# Annotated walk-through: an antibody against a Peronosporaceae polyprotein

The surface this antibody covers is mostly helical. It mixes small greasy patches with acidic side chains, an asparagine-rich stretch and a few basic residues near its edges. It belongs to a polyprotein from Peronosporaceae, the downy mildew family, and the sequence shown may be only one domain of it. The binder is an antibody Fv, a heavy and a light variable domain. Every structure and every binding outcome below was computed, not measured in a laboratory.

Target sequence: MTPRLHEFKMDAGTAMAKHLNAFDELVVGIQKLGEPVDEARQLVVLLNSLPAEYELISSIIENAKDITLTEVKEKLLKECERL

Starting antibody: VH: QVQLVESGPGRVKPSQTLSLTCTVSGDSISDYLSTWNWIRQPAGKELEWIGRIYGSGRTRYNPSLKSRVTISVDRSKNEFSLTLNSVTAADTAVYFCGRAYRSNHFDYWGQGTLVTVSS VL: AIQMTQSPSTLSASVGDRVTITCRASQDIKKYLAWYQQKPGKAPKLLIYDASTLQSGVPTRFSGSGSGTEFTLTISSLQPDDFASYYCQQYLLHSTFGRGTKVEIK

Predicted complex (target, then binder):
Amino acid sequence: MTPRLHEFKMDAGTAMAKHLNAFDELVVGIQKLGEPVDEARQLVVLLNSLPAEYELISSIIENAKDITLTEVKEKLLKECERL
Amino acid sequence: QVQLVESGPGRVKPSQTLSLTCTVSGDSISDYLSTWNWIRQPAGKELEWIGRIYGSGRTRYNPSLKSRVTISVDRSKNEFSLTLNSVTAADTAVYFCGRAYRSNHFDYWGQGTLVTVSS
Amino acid sequence: AIQMTQSPSTLSASVGDRVTITCRASQDIKKYLAWYQQKPGKAPKLLIYDASTLQSGVPTRFSGSGSGTEFTLTISSLQPDDFASYYCQQYLLHSTFGRGTKVEIK
């Protein structure tokens, strides 16, 4: 059974790099089952998975209409270091 | 083409719970690029954003109201709802539902419904 | 919280006048500002988003400018349909609105 993307959440105390790897593994697994997940959907799922301390960076990303998923992951890793 | 319609009781007694529903047509509540928002306006006063719900079911609330607010979706009816607990006269306002698409500004609004909190 | 200071609160003008309304943000909100028009008993209508982008179907006499902390809405030649209240909204974080500007017939 393909897990539903919107249920994906960041575990408490997890490093951002580990969370991003888990996200990538989830997406790869769903795509192996024949269900493509476009970049815009991946972005929304990833941002919705984040806890409250990422709220400001998430809001900035939500309003940046042309940002790529790669750029988002870089910004989240940098934000984790700042926190 | 997108339409939002608020519904619910026009009067609520103090200390009780305010409940409203927004019925959406012309768009899917589950669209992952859209968010579904509640905004209110007391008579002659500024607009206040209450909160939003994403197609995923995730919510974000105005910090000043967070302890009293719940927003939820009913995907089968294409509706989203507001629950505001422990109301006072300060909660009397016109309540609007609103859509934001790939941004957090509101491109479609319901017509609004007046909710009066009184004994 | 990001506070929006909108001025003036009331403005009297005649048809044909150039009208300017200002919003200031308590911190840098980049371009994440929208302008709305509201008539009595009606919902707000989106005019401008991202500080200066005109919403589809809105007359070109409306324009927006600014970034960072200071923003303006301009109506180049006021029409009878433009007598209304106008609100700015920041949407960088937790959406907040200005207190509004009522544009009245002189």
């Amino acid at each position: 059974m393909t897990p539903r993307l919107h249920e994906f959440k960041m575990d408490a105390g997890t490093a951002m790099a580990k969370h991003l790897n888990a996200f990538d593994e989830l997406v790869v697994g769903i795509q192996k089952l024949g269900e493509p997940v476009d970049e815009a959907r991946q972005l929304v799922v990833l941002l919705n998975s984040l806890p409250a301390e990422y709220e400001l960076i998430s809001s900035i990303i939500e309003n940046a209409k042309d940002i790529t998923l790669t750029e988002v992951k870089e910004k989240l890793l940098k934000e984790c270091e700042r926190l | 083409q997108v339409q939002l319609v608020e519904s619910g009781p026009g009067r609520v007694k103090p200390s009780q719970t305010l409940s409203l529903t927004c019925t959406v047509s012309g768009d899917s509540i589950s669209d992952y690029l859209s968010t579904w928002n509640w905004i209110r306006q007391p008579a002659g006063k500024e607009l206040e954003w209450i909160g939003r719900i994403y197609g995923s079911g995730r919510t974000r609330y105005n910090p000043s109201l967070k302890s009293r607010v719940t927003i939820s979706v009913d995907r089968s009816k294409n509706e989203f709802s507001l629950t505001l607990n422990s109301v006072t006269a300060a909660d009397t306002a016109v309540y609007f539902c609103g859509r934001a698409y790939r941004s957090n500004h509101f491109d479609y609004w319901g017509q609004g419904t007046l909710v009066t909190v009184s004994s | 919280a990001i506070q929006m200071t909108q001025s003036p609160s009331t403005l009297s003008a005649s048809v044909g006048d150039r009208v300017t309304i200002t919003c200031r943000a308590s911190q840098d909100i980049k371009k994440y500002l929208a302008w709305y028009q509201q008539k009595p008993g009606k919902a707000p209508k989106l005019l401008i988003y991202d500080a200066s982008t005109l919403q589809s179907g809105v007359p070109t006499r409306f324009s927006g400018s600014g970034s960072g902390t200071e923003f303006t809405l301009t109506i180049s030649s006021l029409q009878p349909d433009d007598f209304a209240s106008y609100y700015c909204q920041q949407y960088l974080l937790h959406s907040t609105f200005g207190r509004g500007t009522k544009v009245e017939i002189k």

Binder residues carry the prefix H: (heavy) or L: (light); residues without a prefix belong to the target. Numbering runs sequentially along each chain. In the starting model, the heavy chain covered Ala40, Arg41 and Val44 with its first loop, and Asn48, Glu55 and Glu62 with its second. Its third loop reached Asn63 and Lys65, while the light chain sat over Leu56, Ile60 and Asn63. Each candidate was compared with the reference, the best design so far.

## H:Tyr32→Asn + L:Leu92→Tyr

H:Tyr32, in CDR-H1, lay against Ala40, Arg41 and Val44. L:Leu92, in CDR-L3, nestled against Leu56 and Ile60, and its backbone hydrogen-bonded to Ser59. What this pair of mutations was predicted to produce, where the target is concerned, was weaker binding, so the reference stayed. Neither new side chain could be placed reliably. Asparagine offers much less surface than tyrosine for covering a greasy patch, which may have contributed, but the pair cannot be split.

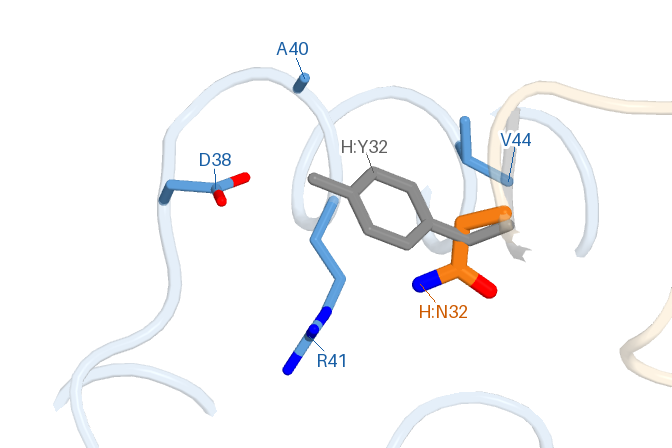
H:Tyr32→Asn laid onto the earlier design's pose, with the old side chain gray, the new one orange and target residues Asp38, Ala40, Arg41 and Val44 blue. Here and below, any dashes link polar atoms that lie close in one sampled model; only those that persist from model to model count as bonds in the text.

## H:Tyr32→Arg + L:Leu92→Phe

The same two positions were changed again, from the same starting contacts. The H:Tyr32→Arg + L:Leu92→Phe variant was predicted to bind the target worse, and it was set aside. Again the model gave no dependable placement for either residue. Arginine put a positive charge in the neighborhood of Arg41, a plausible handicap, though the phenylalanine could equally have played a part.

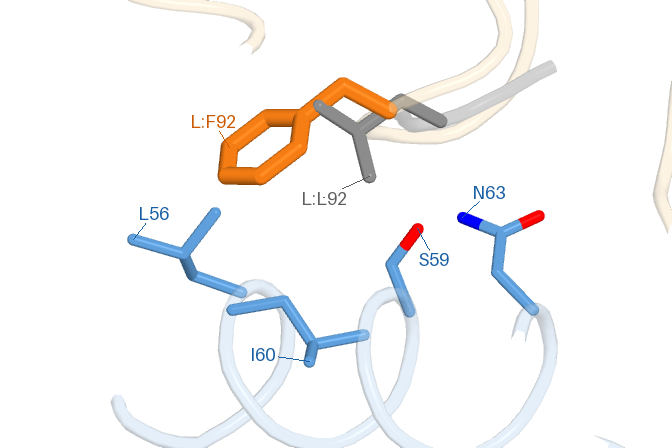
L:Leu92→Phe beside target residues Leu56, Ser59, Ile60 and Asn63.

## H:His105→Tyr

H:His105, in CDR-H3, made only marginal contact with Lys65. Predicted binding affinity following H:His105→Tyr turned out higher, and the mutation was carried forward. The tyrosine hydrogen-bonded to Lys65 and lay against it. The likely reason is that its larger, aromatic and still polar side chain made fuller use of the lysine.

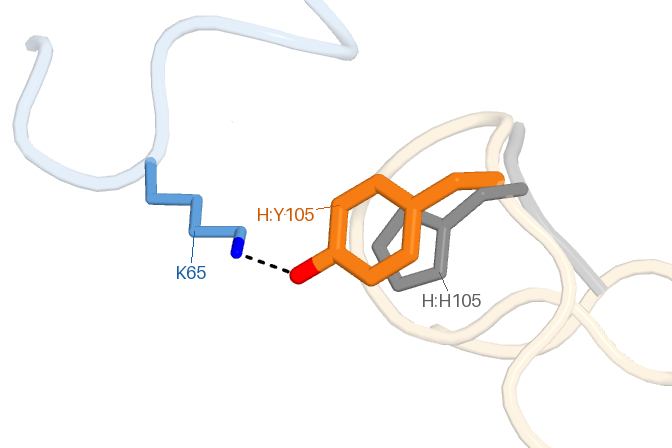
H:His105→Tyr beside target residue Lys65.

## H:Ser56→Leu

H:Ser56, in CDR-H2, hydrogen-bonded to Asn48. The computed verdict on H:Ser56→Leu was improved binding, and this became the new reference. Leucine gave up that hydrogen bond but rested against His6, Val45 and Asn48. Elsewhere, H:Asp31 formed a salt bridge with Arg41, H:Leu33 touched Arg41, and H:Asn104 gained a hydrogen bond to Asn63. The gain probably came at least partly from a greasy side chain meeting Val45.

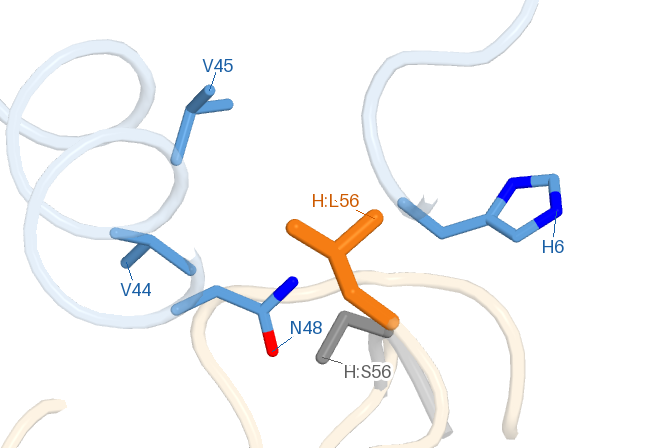
H:Ser56→Leu beside target residues His6, Val44, Val45 and Asn48.

## H:Tyr32→Arg

Here the arginine was tried alone. In the current reference, H:Tyr32 lay against Arg41 and Val44. For complex formation with the target, the predicted consequence of H:Tyr32→Arg was a large loss, and the tyrosine was kept. The arginine did find a salt bridge with Asp38 and contact with Ala40, and H:Arg58 gained a salt bridge with Glu62 and contact with Leu47. However, H:Asp31 lost its salt bridge with Arg41, and H:Leu33 lost its contacts with Ala40 and Arg41. The new charge pairs apparently did not repay the loss of the aromatic ring and its neighbors' contacts.

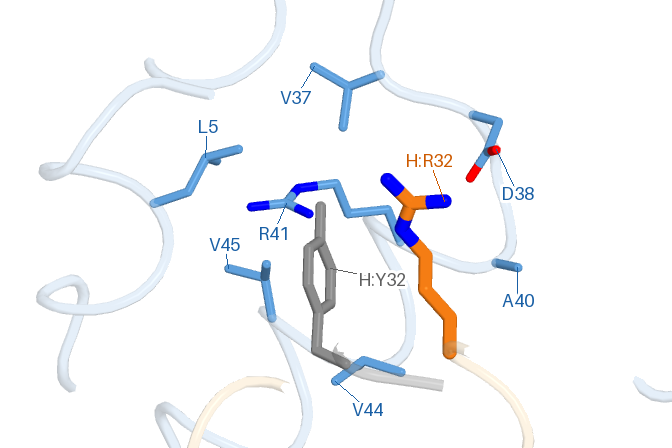
H:Tyr32→Arg beside target residues Leu5, Val37, Asp38, Ala40, Arg41, Val44 and Val45.

## H:Tyr101→Glu + L:Tyr91→Ser

H:Tyr101, in CDR-H3, only grazed Lys65. L:Tyr91, in CDR-L3, lay against Asn63 and hydrogen-bonded to it through its backbone. The modelled binding call for this pair against the target was a loss, so neither mutation was kept. L:Ser91 retained the backbone hydrogen bond and added one from its side chain, while H:Glu101 made no lasting contact. H:Ser103 and H:Asn104 both lost side-chain hydrogen bonds to Asn63. The smaller serine gave up tyrosine's broad contact, a possible cause, but the share due to each mutation is unknown.

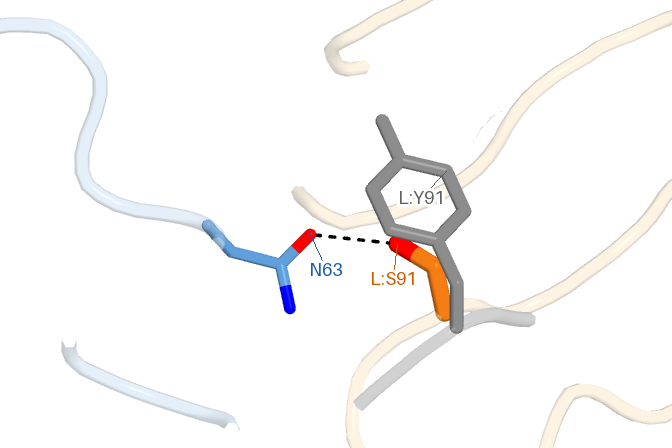
L:Tyr91→Ser beside target residue Asn63.

## H:Leu33→Tyr + L:Lys30→Asn

H:Leu33, in CDR-H1, touched Ala40 and Arg41; L:Lys30, in CDR-L1, lay against Ile60. What these mutations were predicted to produce, where the target is concerned, was essentially unaltered binding, and the reference stayed. H:Tyr33 contacted Ala40 and Val44, and H:Leu56 also reached Val44. Against that, L:Asn30 lost hold of Ile60, H:Asp31 lost its salt bridge with Arg41, and H:Asn104 lost a hydrogen bond to Asn63. The gains and losses may have roughly cancelled.

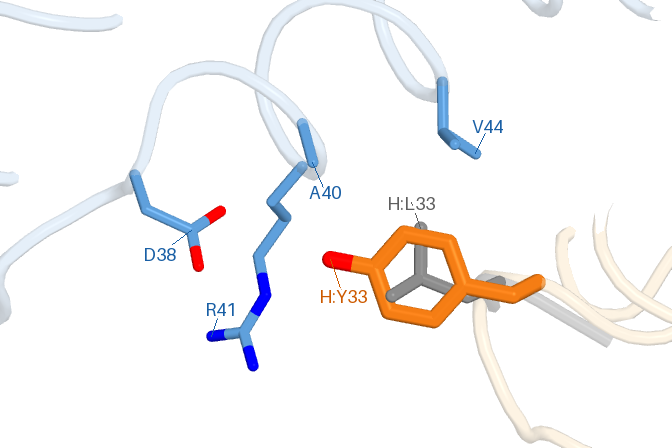
H:Leu33→Tyr beside target residues Asp38, Ala40, Arg41 and Val44.

## H:Leu56→Lys + H:Arg102→Asn

H:Leu56 rested against His6, Val45 and Asn48. H:Arg102, in CDR-H3, had slight contact with Ala40, Glu62 and Lys65. The H:Leu56→Lys + H:Arg102→Asn variant was predicted to bind the target far worse, and it was dropped. Neither replacement settled into a trustworthy position. A charged lysine is poorly suited to the greasy surface leucine had covered, a likely contributor, but the loss of H:Arg102 cannot be separated from it.

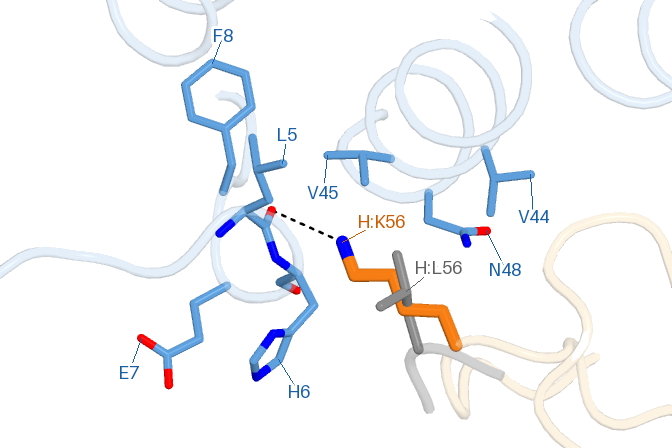
H:Leu56→Lys beside target residues Leu5, His6, Glu7, Phe8, Val44, Val45 and Asn48.

## H:Arg60→Glu

H:Arg60, in CDR-H2, lay along Glu55 and formed a salt bridge with Glu62. Predicted binding affinity following H:Arg60→Glu turned out much lower, and the arginine stayed. The glutamate had no reliable modelled position. The probable reason is simple: a negative side chain replaced a positive one beside two acidic target residues, turning attraction into repulsion.

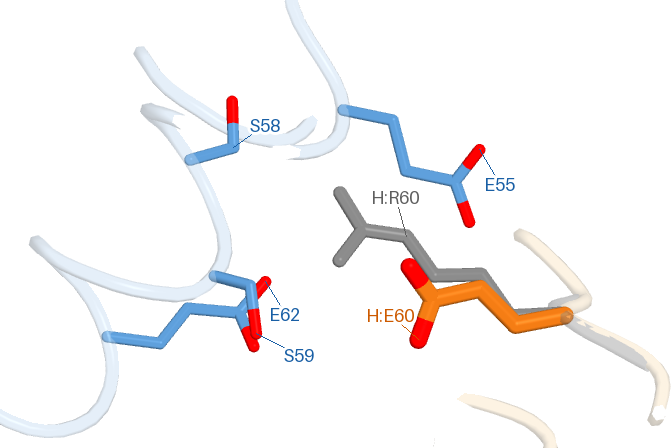
H:Arg60→Glu laid onto the earlier design's pose, beside target residues Glu55, Ser58, Ser59 and Glu62.

## L:Tyr49→Arg

L:Tyr49, a framework residue, had only a faint contact with Lys65. The computed verdict on L:Tyr49→Arg was reduced binding, and the reference stood. The arginine sat close to Lys65, placing two positive charges together, which probably hurt. H:Leu56 gained contact with Val44 and H:Arg60 a hydrogen bond to Ser59, but H:Asp31 lost its salt bridge with Arg41, H:Tyr32 its contact with Val44, and H:Leu33 its contact with Ala40.

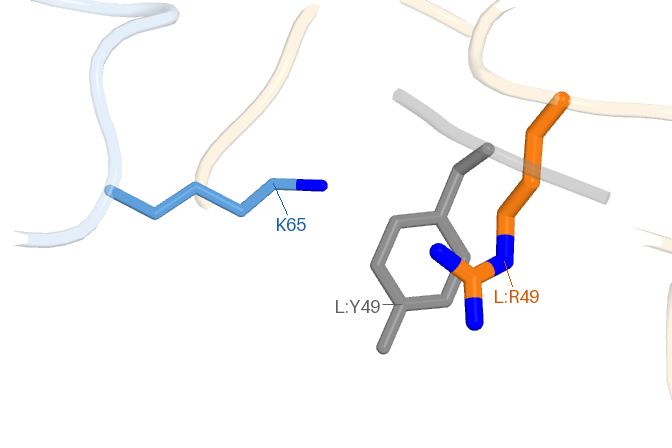
L:Tyr49→Arg beside target residue Lys65.

## L:Tyr49→Pro

The same framework tyrosine was next replaced with proline. For complex formation with the target, the predicted consequence of L:Tyr49→Pro was essentially no difference, and the mutation was not carried forward. Proline made no lasting contact. This suggests that the tyrosine's faint touch on Lys65 mattered little, and that the arginine's charge, rather than the tyrosine's absence, was the trouble before.

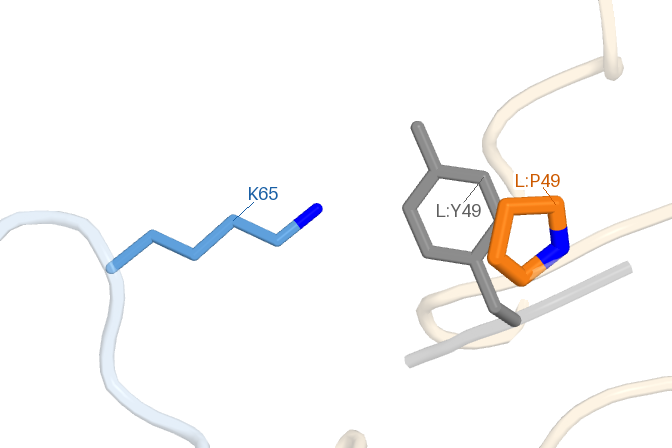
L:Tyr49→Pro beside target residue Lys65.

## L:His94→Ala

L:His94, in CDR-L3, hydrogen-bonded to Glu55. The modelled binding call for L:His94→Ala against the target was a loss, so the histidine was retained. Alanine made no steady contact and cannot form a side-chain hydrogen bond, the likeliest reason for the decline. H:Leu56 also lost its contact with His6, and H:Asn104 a hydrogen bond to Asn63.

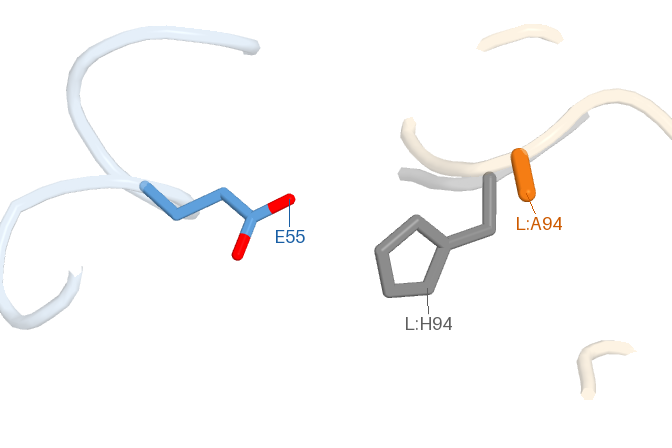
L:His94→Ala beside target residue Glu55.

## H:Arg58→Leu

H:Arg58, in CDR-H2, lay against Asn48 and hydrogen-bonded to the backbone of Leu50, despite sitting near the like-charged Lys9. What H:Arg58→Leu was predicted to produce, where the target is concerned, was weaker binding, and the arginine stayed. Leucine still touched Asn48 but could not replace the hydrogen bond, which probably mattered more than relief from Lys9. Around it, H:Tyr32 exchanged Arg41 and Val44 for Ala40, and H:Asp31 lost its salt bridge with Arg41. H:Tyr54 gained contact with Val44, and H:Arg102 a salt bridge with Asp66.

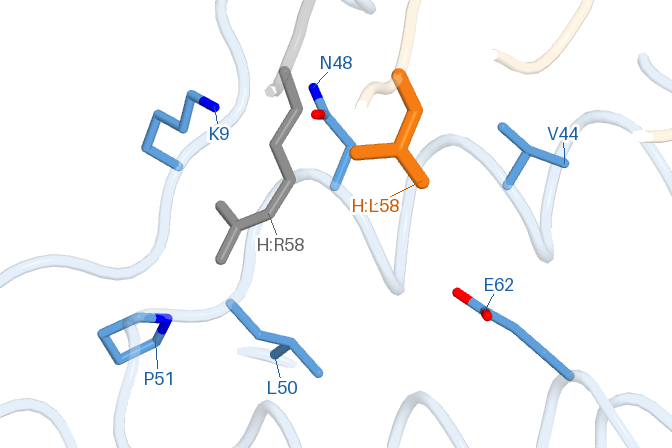
H:Arg58→Leu beside target residues Lys9, Val44, Asn48, Leu50, Pro51 and Glu62.

## H:Ser103→Gln

H:Ser103, in CDR-H3, hydrogen-bonded to Asn63. The H:Ser103→Gln variant was predicted to bind the target about as well, and the reference did not change. Glutamine hydrogen-bonded to the backbone of Asn63 and lay against the residue. One polar side chain had probably done the work of another, with no net benefit from the extra size.

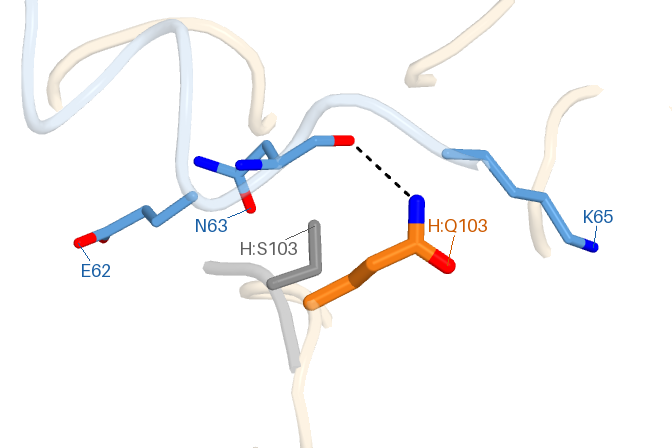
H:Ser103→Gln beside target residues Glu62, Asn63 and Lys65.

## H:Tyr32→Met + H:Leu33→Asp

H:Tyr32 touched Arg41 and Val44, and its neighbor H:Leu33 touched Ala40 and Arg41. Predicted binding affinity following this pair of mutations turned out lower, and both were rejected. H:Met32 kept the contacts with Arg41 and Val44, and H:Asp33 formed a salt bridge with Arg41. Even so, H:Asn104 lost its side-chain and backbone hydrogen bonds to Asn63. The loss of an aromatic ring and of a greasy leucine may both have counted; the pair does not say which mattered more.

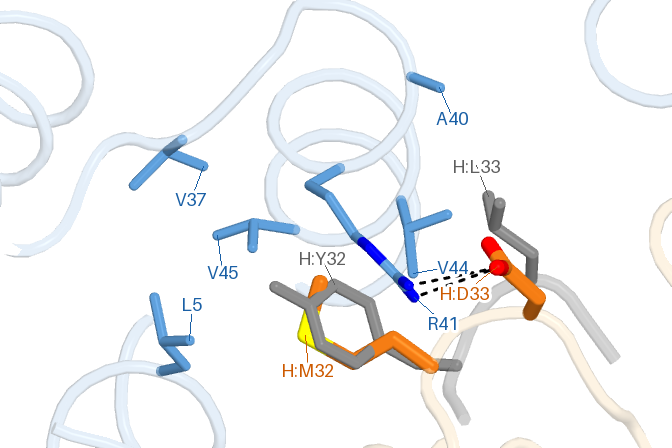
H:Tyr32→Met + H:Leu33→Asp beside target residues Leu5, Val37, Ala40, Arg41, Val44 and Val45.

## H:Gly55→Ala + L:Gln55→Glu

H:Gly55, in CDR-H2, and L:Gln55, in CDR-L2, had no steady contact with the target. The computed verdict on H:Gly55→Ala + L:Gln55→Glu was improved binding, and both mutations were carried forward. Neither new residue touched the target either. H:Leu56 gained contact with Val44, and H:Arg102 a hydrogen bond to the backbone of Lys65, while H:Asp31 lost its salt bridge with Arg41 and H:Leu33 its contacts with Ala40 and Arg41. These mixed changes do not explain the gain, nor show which mutation supplied it.

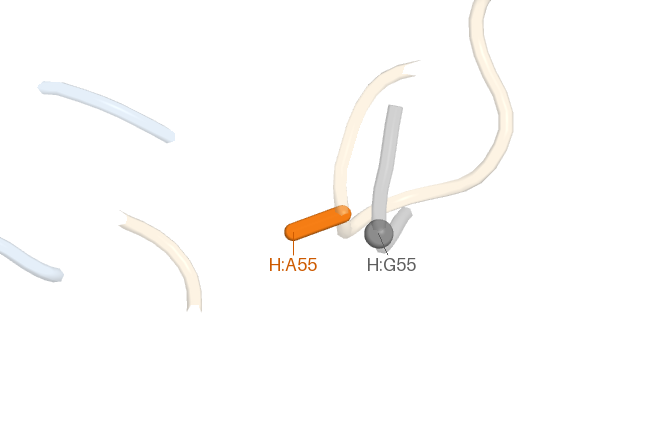
H:Gly55→Ala, with no target residue close enough to be drawn.

## L:Lys30→Leu

L:Lys30, in CDR-L1, now made only slight contact with Ile60. For complex formation with the target, the predicted consequence of L:Lys30→Leu was a gain, and the mutation was adopted. Leucine's contact with Ile60 was equally slight, though H:Arg58 gained a hydrogen bond to the backbone of Leu47. A greasy side chain suits Ile60 better than a charged one, but so small a contact leaves the gain only partly explained.

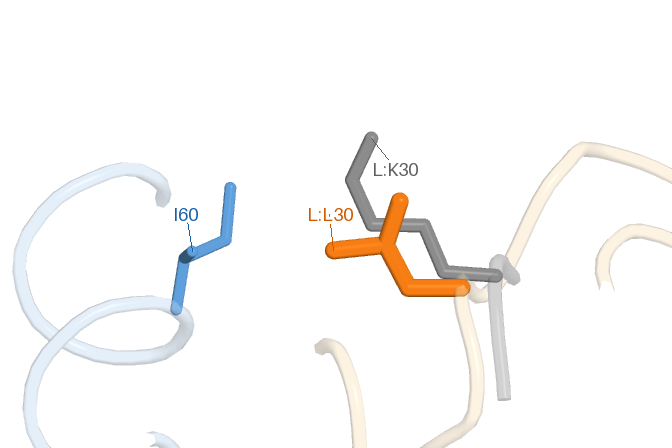
L:Lys30→Leu beside target residue Ile60.

## The resulting design

The best design combined H:His105→Tyr, H:Ser56→Leu, H:Gly55→Ala, L:Gln55→Glu and L:Lys30→Leu. It was predicted to bind far better than the starting antibody, with a confidently modelled interface.

Final antibody: VH: QVQLVESGPGRVKPSQTLSLTCTVSGDSISDYLSTWNWIRQPAGKELEWIGRIYALGRTRYNPSLKSRVTISVDRSKNEFSLTLNSVTAADTAVYFCGRAYRSNYFDYWGQGTLVTVSS VL: AIQMTQSPSTLSASVGDRVTITCRASQDILKYLAWYQQKPGKAPKLLIYDASTLESGVPTRFSGSGSGTEFTLTISSLQPDDFASYYCQQYLLHSTFGRGTKVEIK

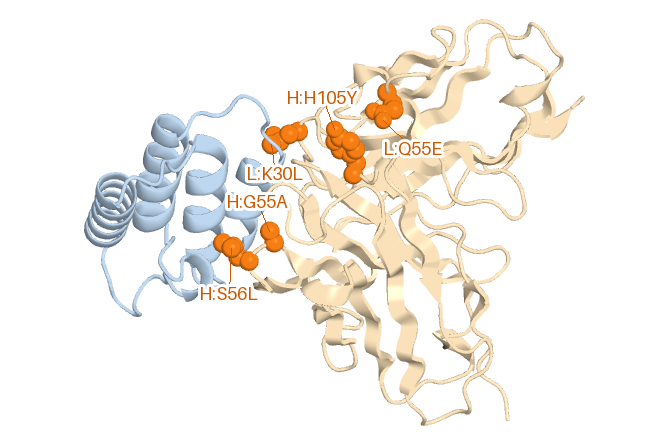
The whole final complex, with the target pale blue, the binder pale orange and the side chains that differ from the start shown as orange spheres.

## What this target wants from a binder

The predictions favor an aromatic residue at H:32, over Ala40 and Arg41. Arginine alone brought a large predicted loss there, and asparagine and methionine also fell short, though each came with a second mutation. At H:56, they favor a greasy side chain facing His6, Val44 and Val45; leucine improved on serine, while lysine did badly in a paired change.

Near Glu55 and Glu62, the predictions favor a positive charge at H:60 and warn against a negative one. They also favor keeping L:His94, which hydrogen-bonds to Glu55, and H:Arg58, which reaches the backbone around Asn48. Near Lys65, tyrosine at H:105 is favored, while added positive charge at L:49 is best avoided; that position otherwise looks tolerant.

Around Asn63, a polar residue at H:103 appears sufficient, whether serine or glutamine. Leucine at L:30 is favored beside Ile60, with a less certain reason. L:Leu92 and L:Tyr91 look sensible to keep, but their replacements were tested only alongside other mutations. The benefit of the paired changes at H:55 and L:55 remains unassigned, a reminder that visible contacts do not account for every predicted gain.